Changing a minibinder against a DUF6894 domain

A tryptophan sits in a loop at one edge of this binding site, just ahead of a strand that offers both backbone hydrogen bonds and hydrophobic side chains. The target is a DUF6894 domain-containing protein from a Hyphomicrobiaceae bacterium. All structures and outcomes here come from computation, and none has been measured.

Target sequence: MRRRYFFHVKRGQVTILDQEGVELADIREAAREAARRGWEIAAHEALNGAPAGAGKIIIDDEWCTVLELPLQDIVDDRLPKVQPR

Starting binder, 94 residues: SKKYYTLEELKEMLKDIIDKLYKKVKKVLKEKIKEAESSKNLDLSNATKEEIEKILDIYDKAHQEFKKIKGVKLTMVFEGEGKVVIDKTYKKEN

A model of the two together, with the target as the first chain:
């Protein structure tokens, strides 16, 4: 059954909340979506000349925080990525 | 210092928790959670992406069962360099 996951982005002391969320099948798919979003953040920062900063994606479901992923782990390719066609 | 568990050892530990949920009332599972009070530390630096996906699948099943226990929250935290912690937290909502 599909569940709604929220992908919050924390940089330093600032957290940008995902208020809409996305319906996904499980935590595995949520981790793939977070990896995709993490790569998008990294690509955007590289194009603007900003160094990769410390940060993480915090994945909540409707009840609690289920997973925390440092952006560094995503860009170091330690997690599976969703490759959109 | 504490020894790290292998991927196979972790899979068996999580599977055992899930199996006991199916065979026992949720009250018994709550008691098992209290017995495992410390966080579990994982060293996944040598794990393949496929093995990490299997770990996430097992974690998802455990997380869904632990959500049924009021006051118990389970969070998986990646800490970099292949280090992962599965943290059991008890948060008061009021």
């Amino acid at each position: 059954m599909r569940r709604r996951y929220f992908f919050h982005v924390k940089r330093g002391q600032v957290t940008i909340l995902d208020q809409e969320g996305v319906e996904l099948a499980d935590i595995r798919e949520a981790a793939r979506e977070a990896a995709r979003r993490g790569w998008e953040i990294a690509a955007h920062e590289a194009l603007n000349g900003a160094p990769a900063g410390a940060g993480k994606i915090i994945i909540d479901d409707e009840w609690c925080t289920v997973l925390e992923l440092p952006l560094q782990d995503i860009v170091d390719d330690r997690l599976p990525k969703v490759q959109p066609r | 210092s504490k020894k790290y568990y292998t991927l196979e050892e972790l899979k068996e530990m999580l599977k055992d928790i899930i199996d006991k949920l199916y065979k026992k009332v949720k009250k018994v599972l709550k008691e098992k959670i209290k017995e495992a009070e410390s966080s579990k530390n994982l060293d996944l630096s040598n794990a393949t992406k496929e093995e990490i996906e299997k770990i996430l699948d097992i974690y998802d099943k455990a997380h869904q069962e632990f959500k049924k226990i009021k006051g118990v929250k389970l969070t998986m935290v990646f800490e970099g360099e292949g280090k992962v912690v599965i943290d059991k937290t008890y948060k008061k909502e009021n």

The binder pairs its second strand with that target strand and lays its second helix alongside. Each mutant is made from the template, meaning the best design so far, and is compared with it. Residues belong to the binder unless marked as the target's.

What follows from M13Q in the first helix and D87K in the third strand, where neither residue steadily touches the target? Predicted affinity increases, and this mutant becomes the template. The new residues also stay clear of the target, so contacts do not explain the gain.

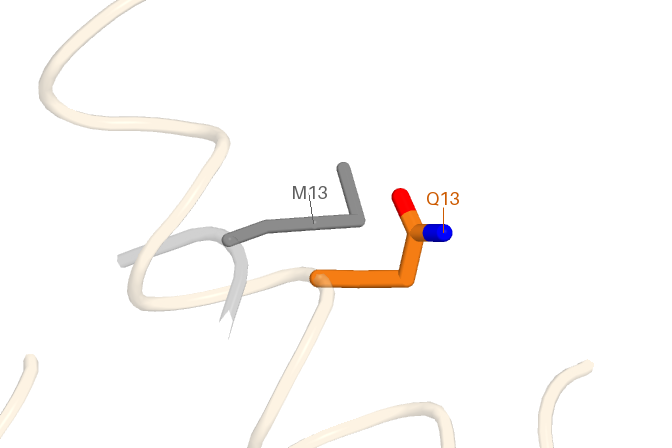
M13Q, with no target residue near enough to draw; close-ups show old side chains in gray, new ones in orange and target residues in blue. The close-ups each come from a single predicted structure, whose polar contacts are dashed; the text follows the consensus of the predictions, so the two can differ.

Helix residue K49 forms a salt bridge with target D77, while strand residue F78 rests against target L67, L69 and L79. How do K49Y and F78I fare? They are predicted to weaken binding greatly, and no reliable complex emerges. Losing the charge, the ring among the leucines, or both could be responsible.

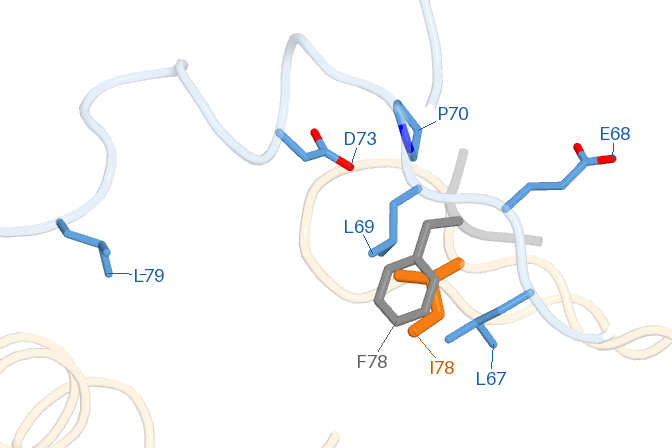
F78I beside target L67, L69 and L79.

D60, on the second helix, pairs with target R3 and hydrogen-bonds to the backbone of target I27. What if D60T is combined with K49E? The mutant is expected to be a far weaker binder. Its placement is uncertain, but threonine cannot keep the salt bridge, and E49 would probably repel target D77.

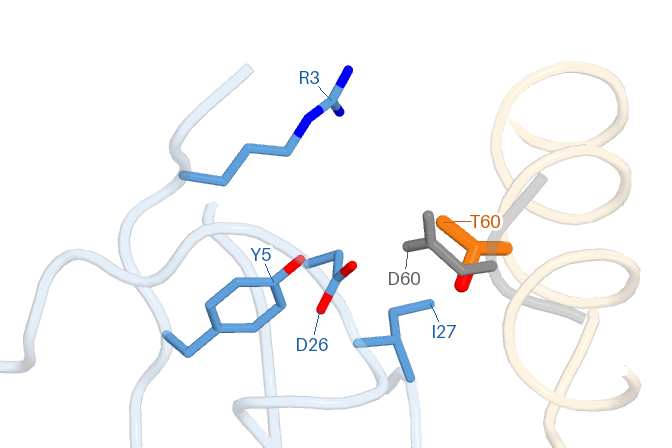
D60T near target R3, D26 and I27.

Strand residue V77 lies against target E68, whereas E12 in the first helix and K34 in a loop make no lasting contact. What do E12K, K34E and V77E do? Together they are predicted to be beneficial, and all enter the template. E77 still touches target E68 despite their like charges, and T75 stops packing against target T65. Nothing in these contacts accounts for the improvement.

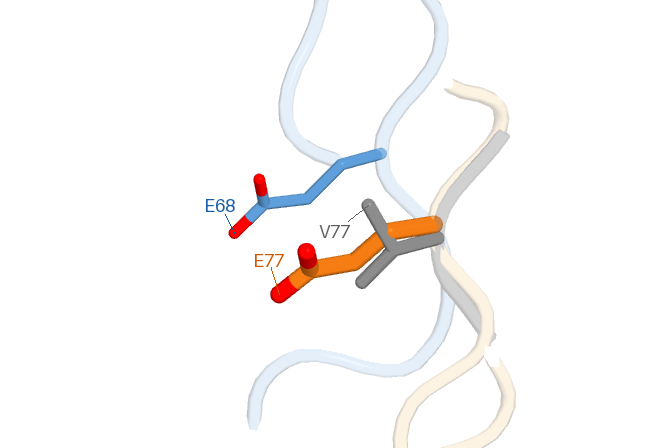
V77E next to target E68.

On the second helix, I52 touches target R78, and H63 meets target I27 and V66. What is the effect of I52W with H63F? Predicted affinity decreases sharply, leaving no dependable structure. One or both larger side chains may crowd the interface.

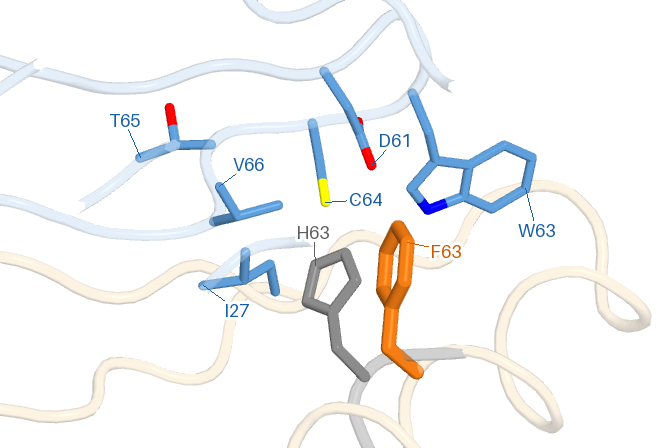
H63F, overlaid on the template's pose, near target I27, W63 and V66.

Along the strand, E77 touches target E68, F78 touches target L67 and L69, and the G80 backbone hydrogen-bonds to target D73. What comes of E77M, F78H and G80M? The set is predicted to be strongly deleterious, and its contacts cannot be assigned. Histidine may be too polar for the leucines, and methionine may not fit where glycine does.

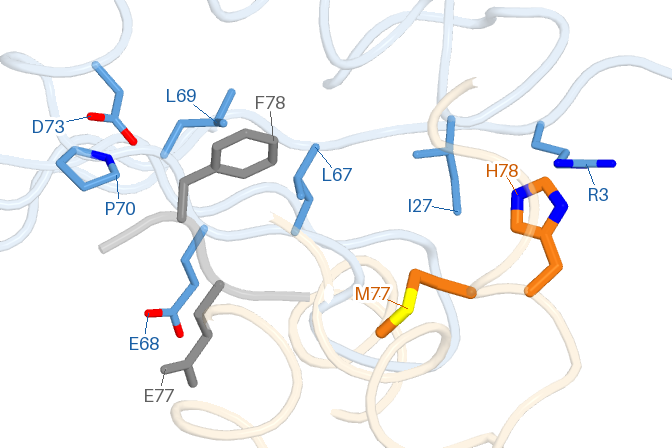
F78H and E77M, overlaid on the template's pose, near target L67, E68 and L69.

How does the template respond to E50D, at a second-helix position without steady contact, plus E77V beside target E68? The pair is predicted to strengthen binding and is carried forward. D50 stays off the target, V77 lies against target E68, and T75 again packs against target T65. Relief of charge repulsion is plausible, though the opposite change also appeared in an improved mutant, and neither was made alone.

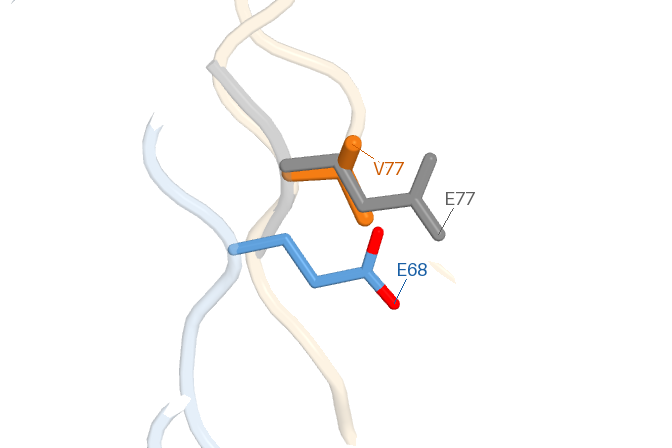
E77V next to target E68.

Helix residue D57 sits near the like charge of target D26. What happens when D57E accompanies F78G, at the position facing the target leucines? A much weaker binder is expected, with no trustworthy placement. Glycine removes the whole hydrophobic side chain, which seems more disruptive than lengthening an acid.

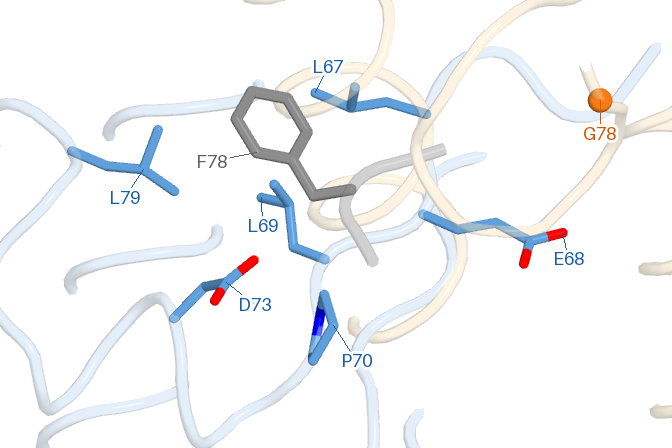
F78G, overlaid on the template's pose, near target L67, L69 and L79.

What about D60M and G80N, which replace the partners of target R3 and D73, respectively? Predicted affinity decreases steeply, and the binding arrangement is unresolved. Methionine cannot reproduce aspartate's polar bonds, and asparagine may disturb the end of the strand.

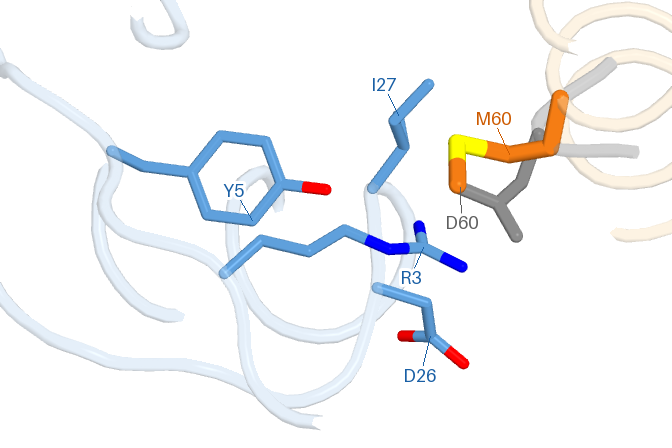
D60M, overlaid on the template's pose, near target R3, D26 and I27.

M76 pairs its backbone with target V66 and E68 and leans on target L67. How does M76W do alongside D57E, near target D26? The combination is predicted to be highly deleterious and yields no convincing complex. The bulky ring may obstruct strand pairing, although D57E could also contribute.

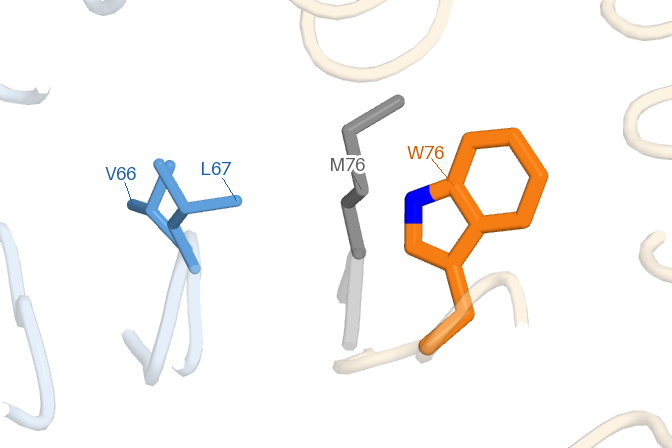
M76W, overlaid on the template's pose, near target V66 and L67.

K49Y and D60F put aromatic rings where the salt bridges to target D77 and R3 lie. What results? Binding is predicted to weaken severely. No firm pose is available to inspect, but these charged target residues probably favor opposite charges over rings.

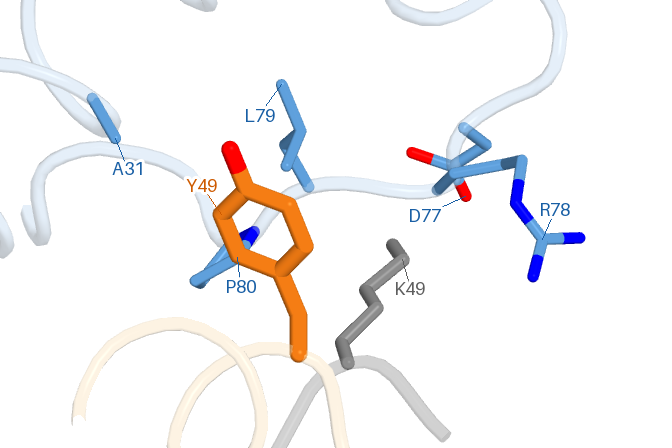
K49Y, overlaid on the template's pose, near target D77, R78 and L79.

Loop residue N46 has no steady partner, T75 touches target T65 and hydrogen-bonds to its backbone, and M76 meets target L67. Where do N46E, T75S and M76I lead? This mutant is expected to be a far weaker binder, with no settled position on the target. Reshaping neighboring side chains may loosen the paired strands.

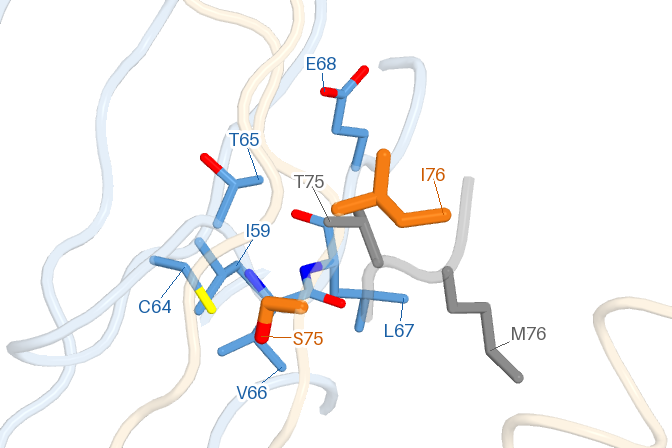
M76I and T75S, overlaid on the template's pose, near target T65, V66 and L67.

K40 in the first strand lacks lasting contact, and loop residue S45 makes a backbone hydrogen bond to target R78. What if K40Y and S45K accompany T75S? Predicted affinity decreases, though less drastically. Y40 stays off the target and K45 keeps the backbone bond, but S75 only grazes target T65 and V66. I52 gains contact with target P80, while K49 loses target L79 and E81 loses its backbone bond to target D73. Threonine's methyl group may help seat the strand.

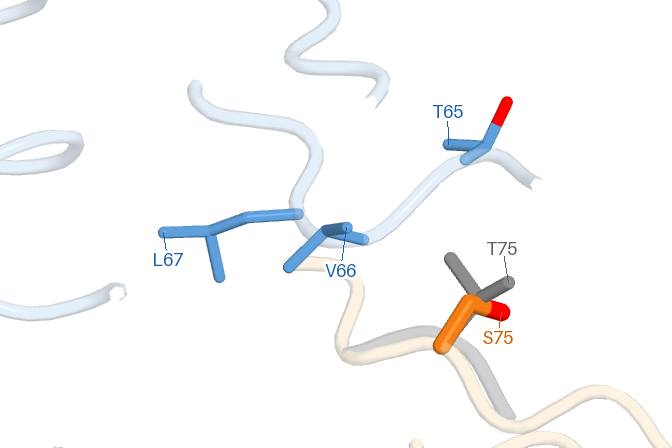
T75S beside target T65, V66 and L67.

Strand residue L74 only brushes target T65 and V66, as loop residue G82 does target R78. What do L74M and G82Y bring? They are predicted to be strongly deleterious, and the new contacts are uncertain. The faint original contacts explain little, though the loop may need glycine's flexibility.

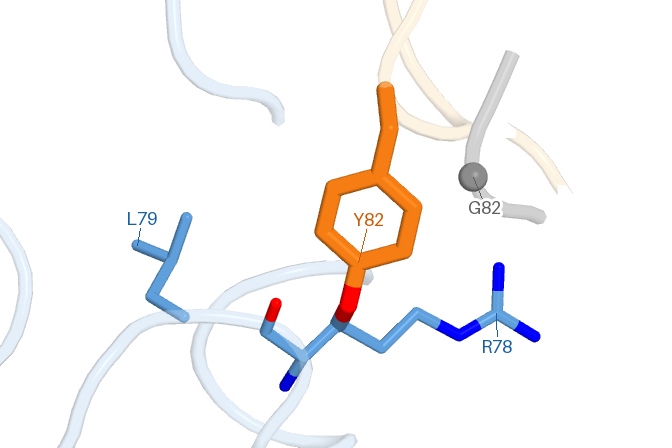
G82Y near target R78 and L79.

How do K12E, away from the interface, S45K, by target R78, and D60E, facing target R3, work out together? Predicted affinity decreases greatly. Yet E12 remains without a partner, and K45 and E60 retain their predecessors' contacts. Elsewhere L56 gains target P80, K67 approaches the like charge of target R3, and the links from K49 to target L79 and E81 to target D73 disappear. The longer acid may shift the helix, but the cause is not isolated.

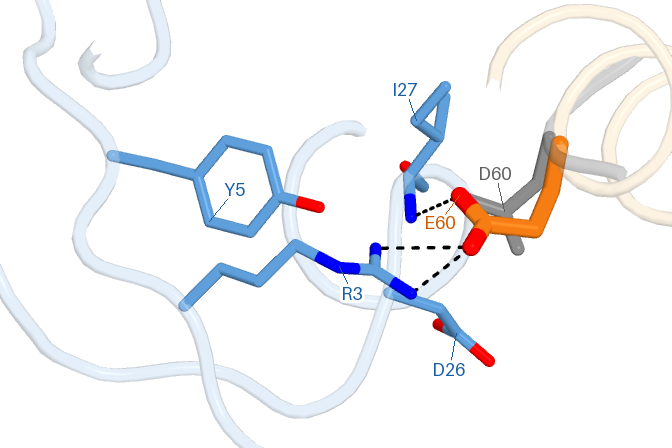
D60E near target R3, D26 and I27.

Helix residue K67 forms a salt bridge with target D61 and lies against the site's tryptophan, target W63. What follows from K67Y with S45Q, next to target R78? A much weaker binder is expected, without a credible pose. Tyrosine might still pack against tryptophan, but it cannot supply lysine's charge.

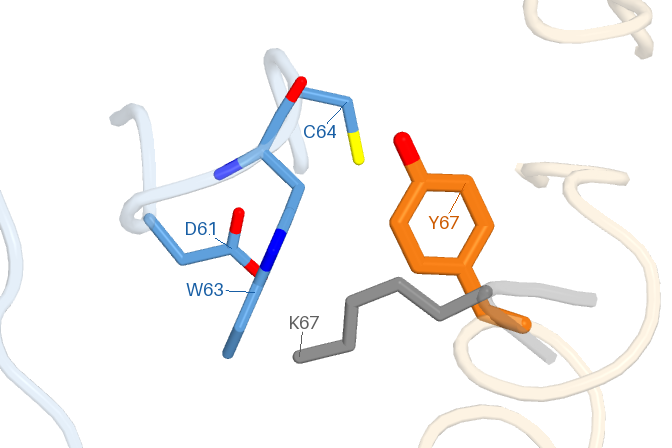
K67Y near target D61, W63 and C64.

V77R and G82D set opposite charges beside their existing neighbors, target E68 and R78. What is the outcome? The pair is predicted to weaken binding greatly. R77 touches target E68 without a salt bridge. D82 does form one with target R78, but the backbone bonds from S45 to target R78 and G80 to target D73 vanish. The new bridge may come at the cost of loop geometry.

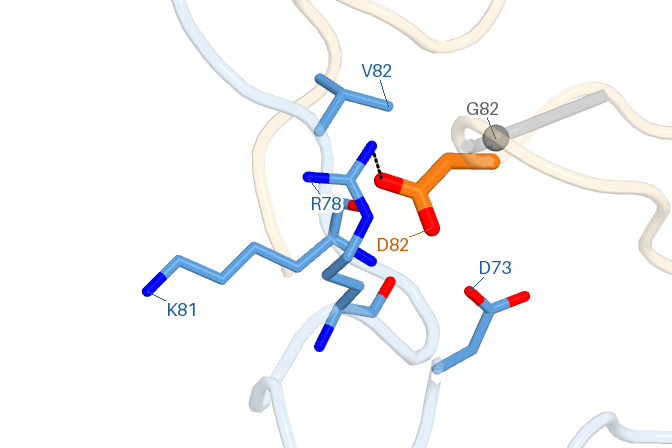
G82D near target D73 and R78.

The best design is the template that emerged from E50D and E77V, and it is expected to be a far stronger binder than the start. It carries E12K, M13Q, K34E, E50D and D87K. None of these steadily touches the target, so any benefit through folding or overall charge remains conjecture.

Final sequence: SKKYYTLEELKKQLKDIIDKLYKKVKKVLKEKIEEAESSKNLDLSNATKDEIEKILDIYDKAHQEFKKIKGVKLTMVFEGEGKVVIKKTYKKEN

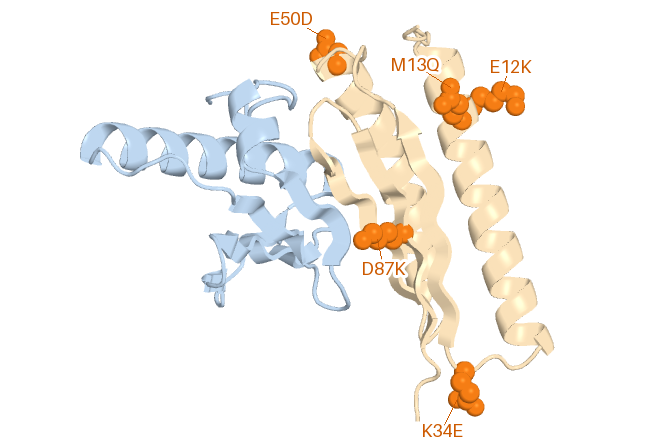
The final complex, with the target in pale blue, the binder in pale orange and side chains that differ from the start as orange spheres.

The predictions favor a binder strand that pairs with target V66 and E68, with threonine at 75, flexible methionine at 76 and phenylalanine at 78 against the target leucines. Position 77 accepts valine or glutamate in improved designs. On the helix they favor lysines at 49 and 67 for target D77 and D61, a short aspartate at 60 for target R3 and the backbone of target I27, and histidine at 63. Because every mutant combines changes, these individual preferences are inferences. The predictions argue against removing those salt bridges, shrinking F78, adding bulk at 52, 63 or 76, and replacing the glycines at 80 and 82.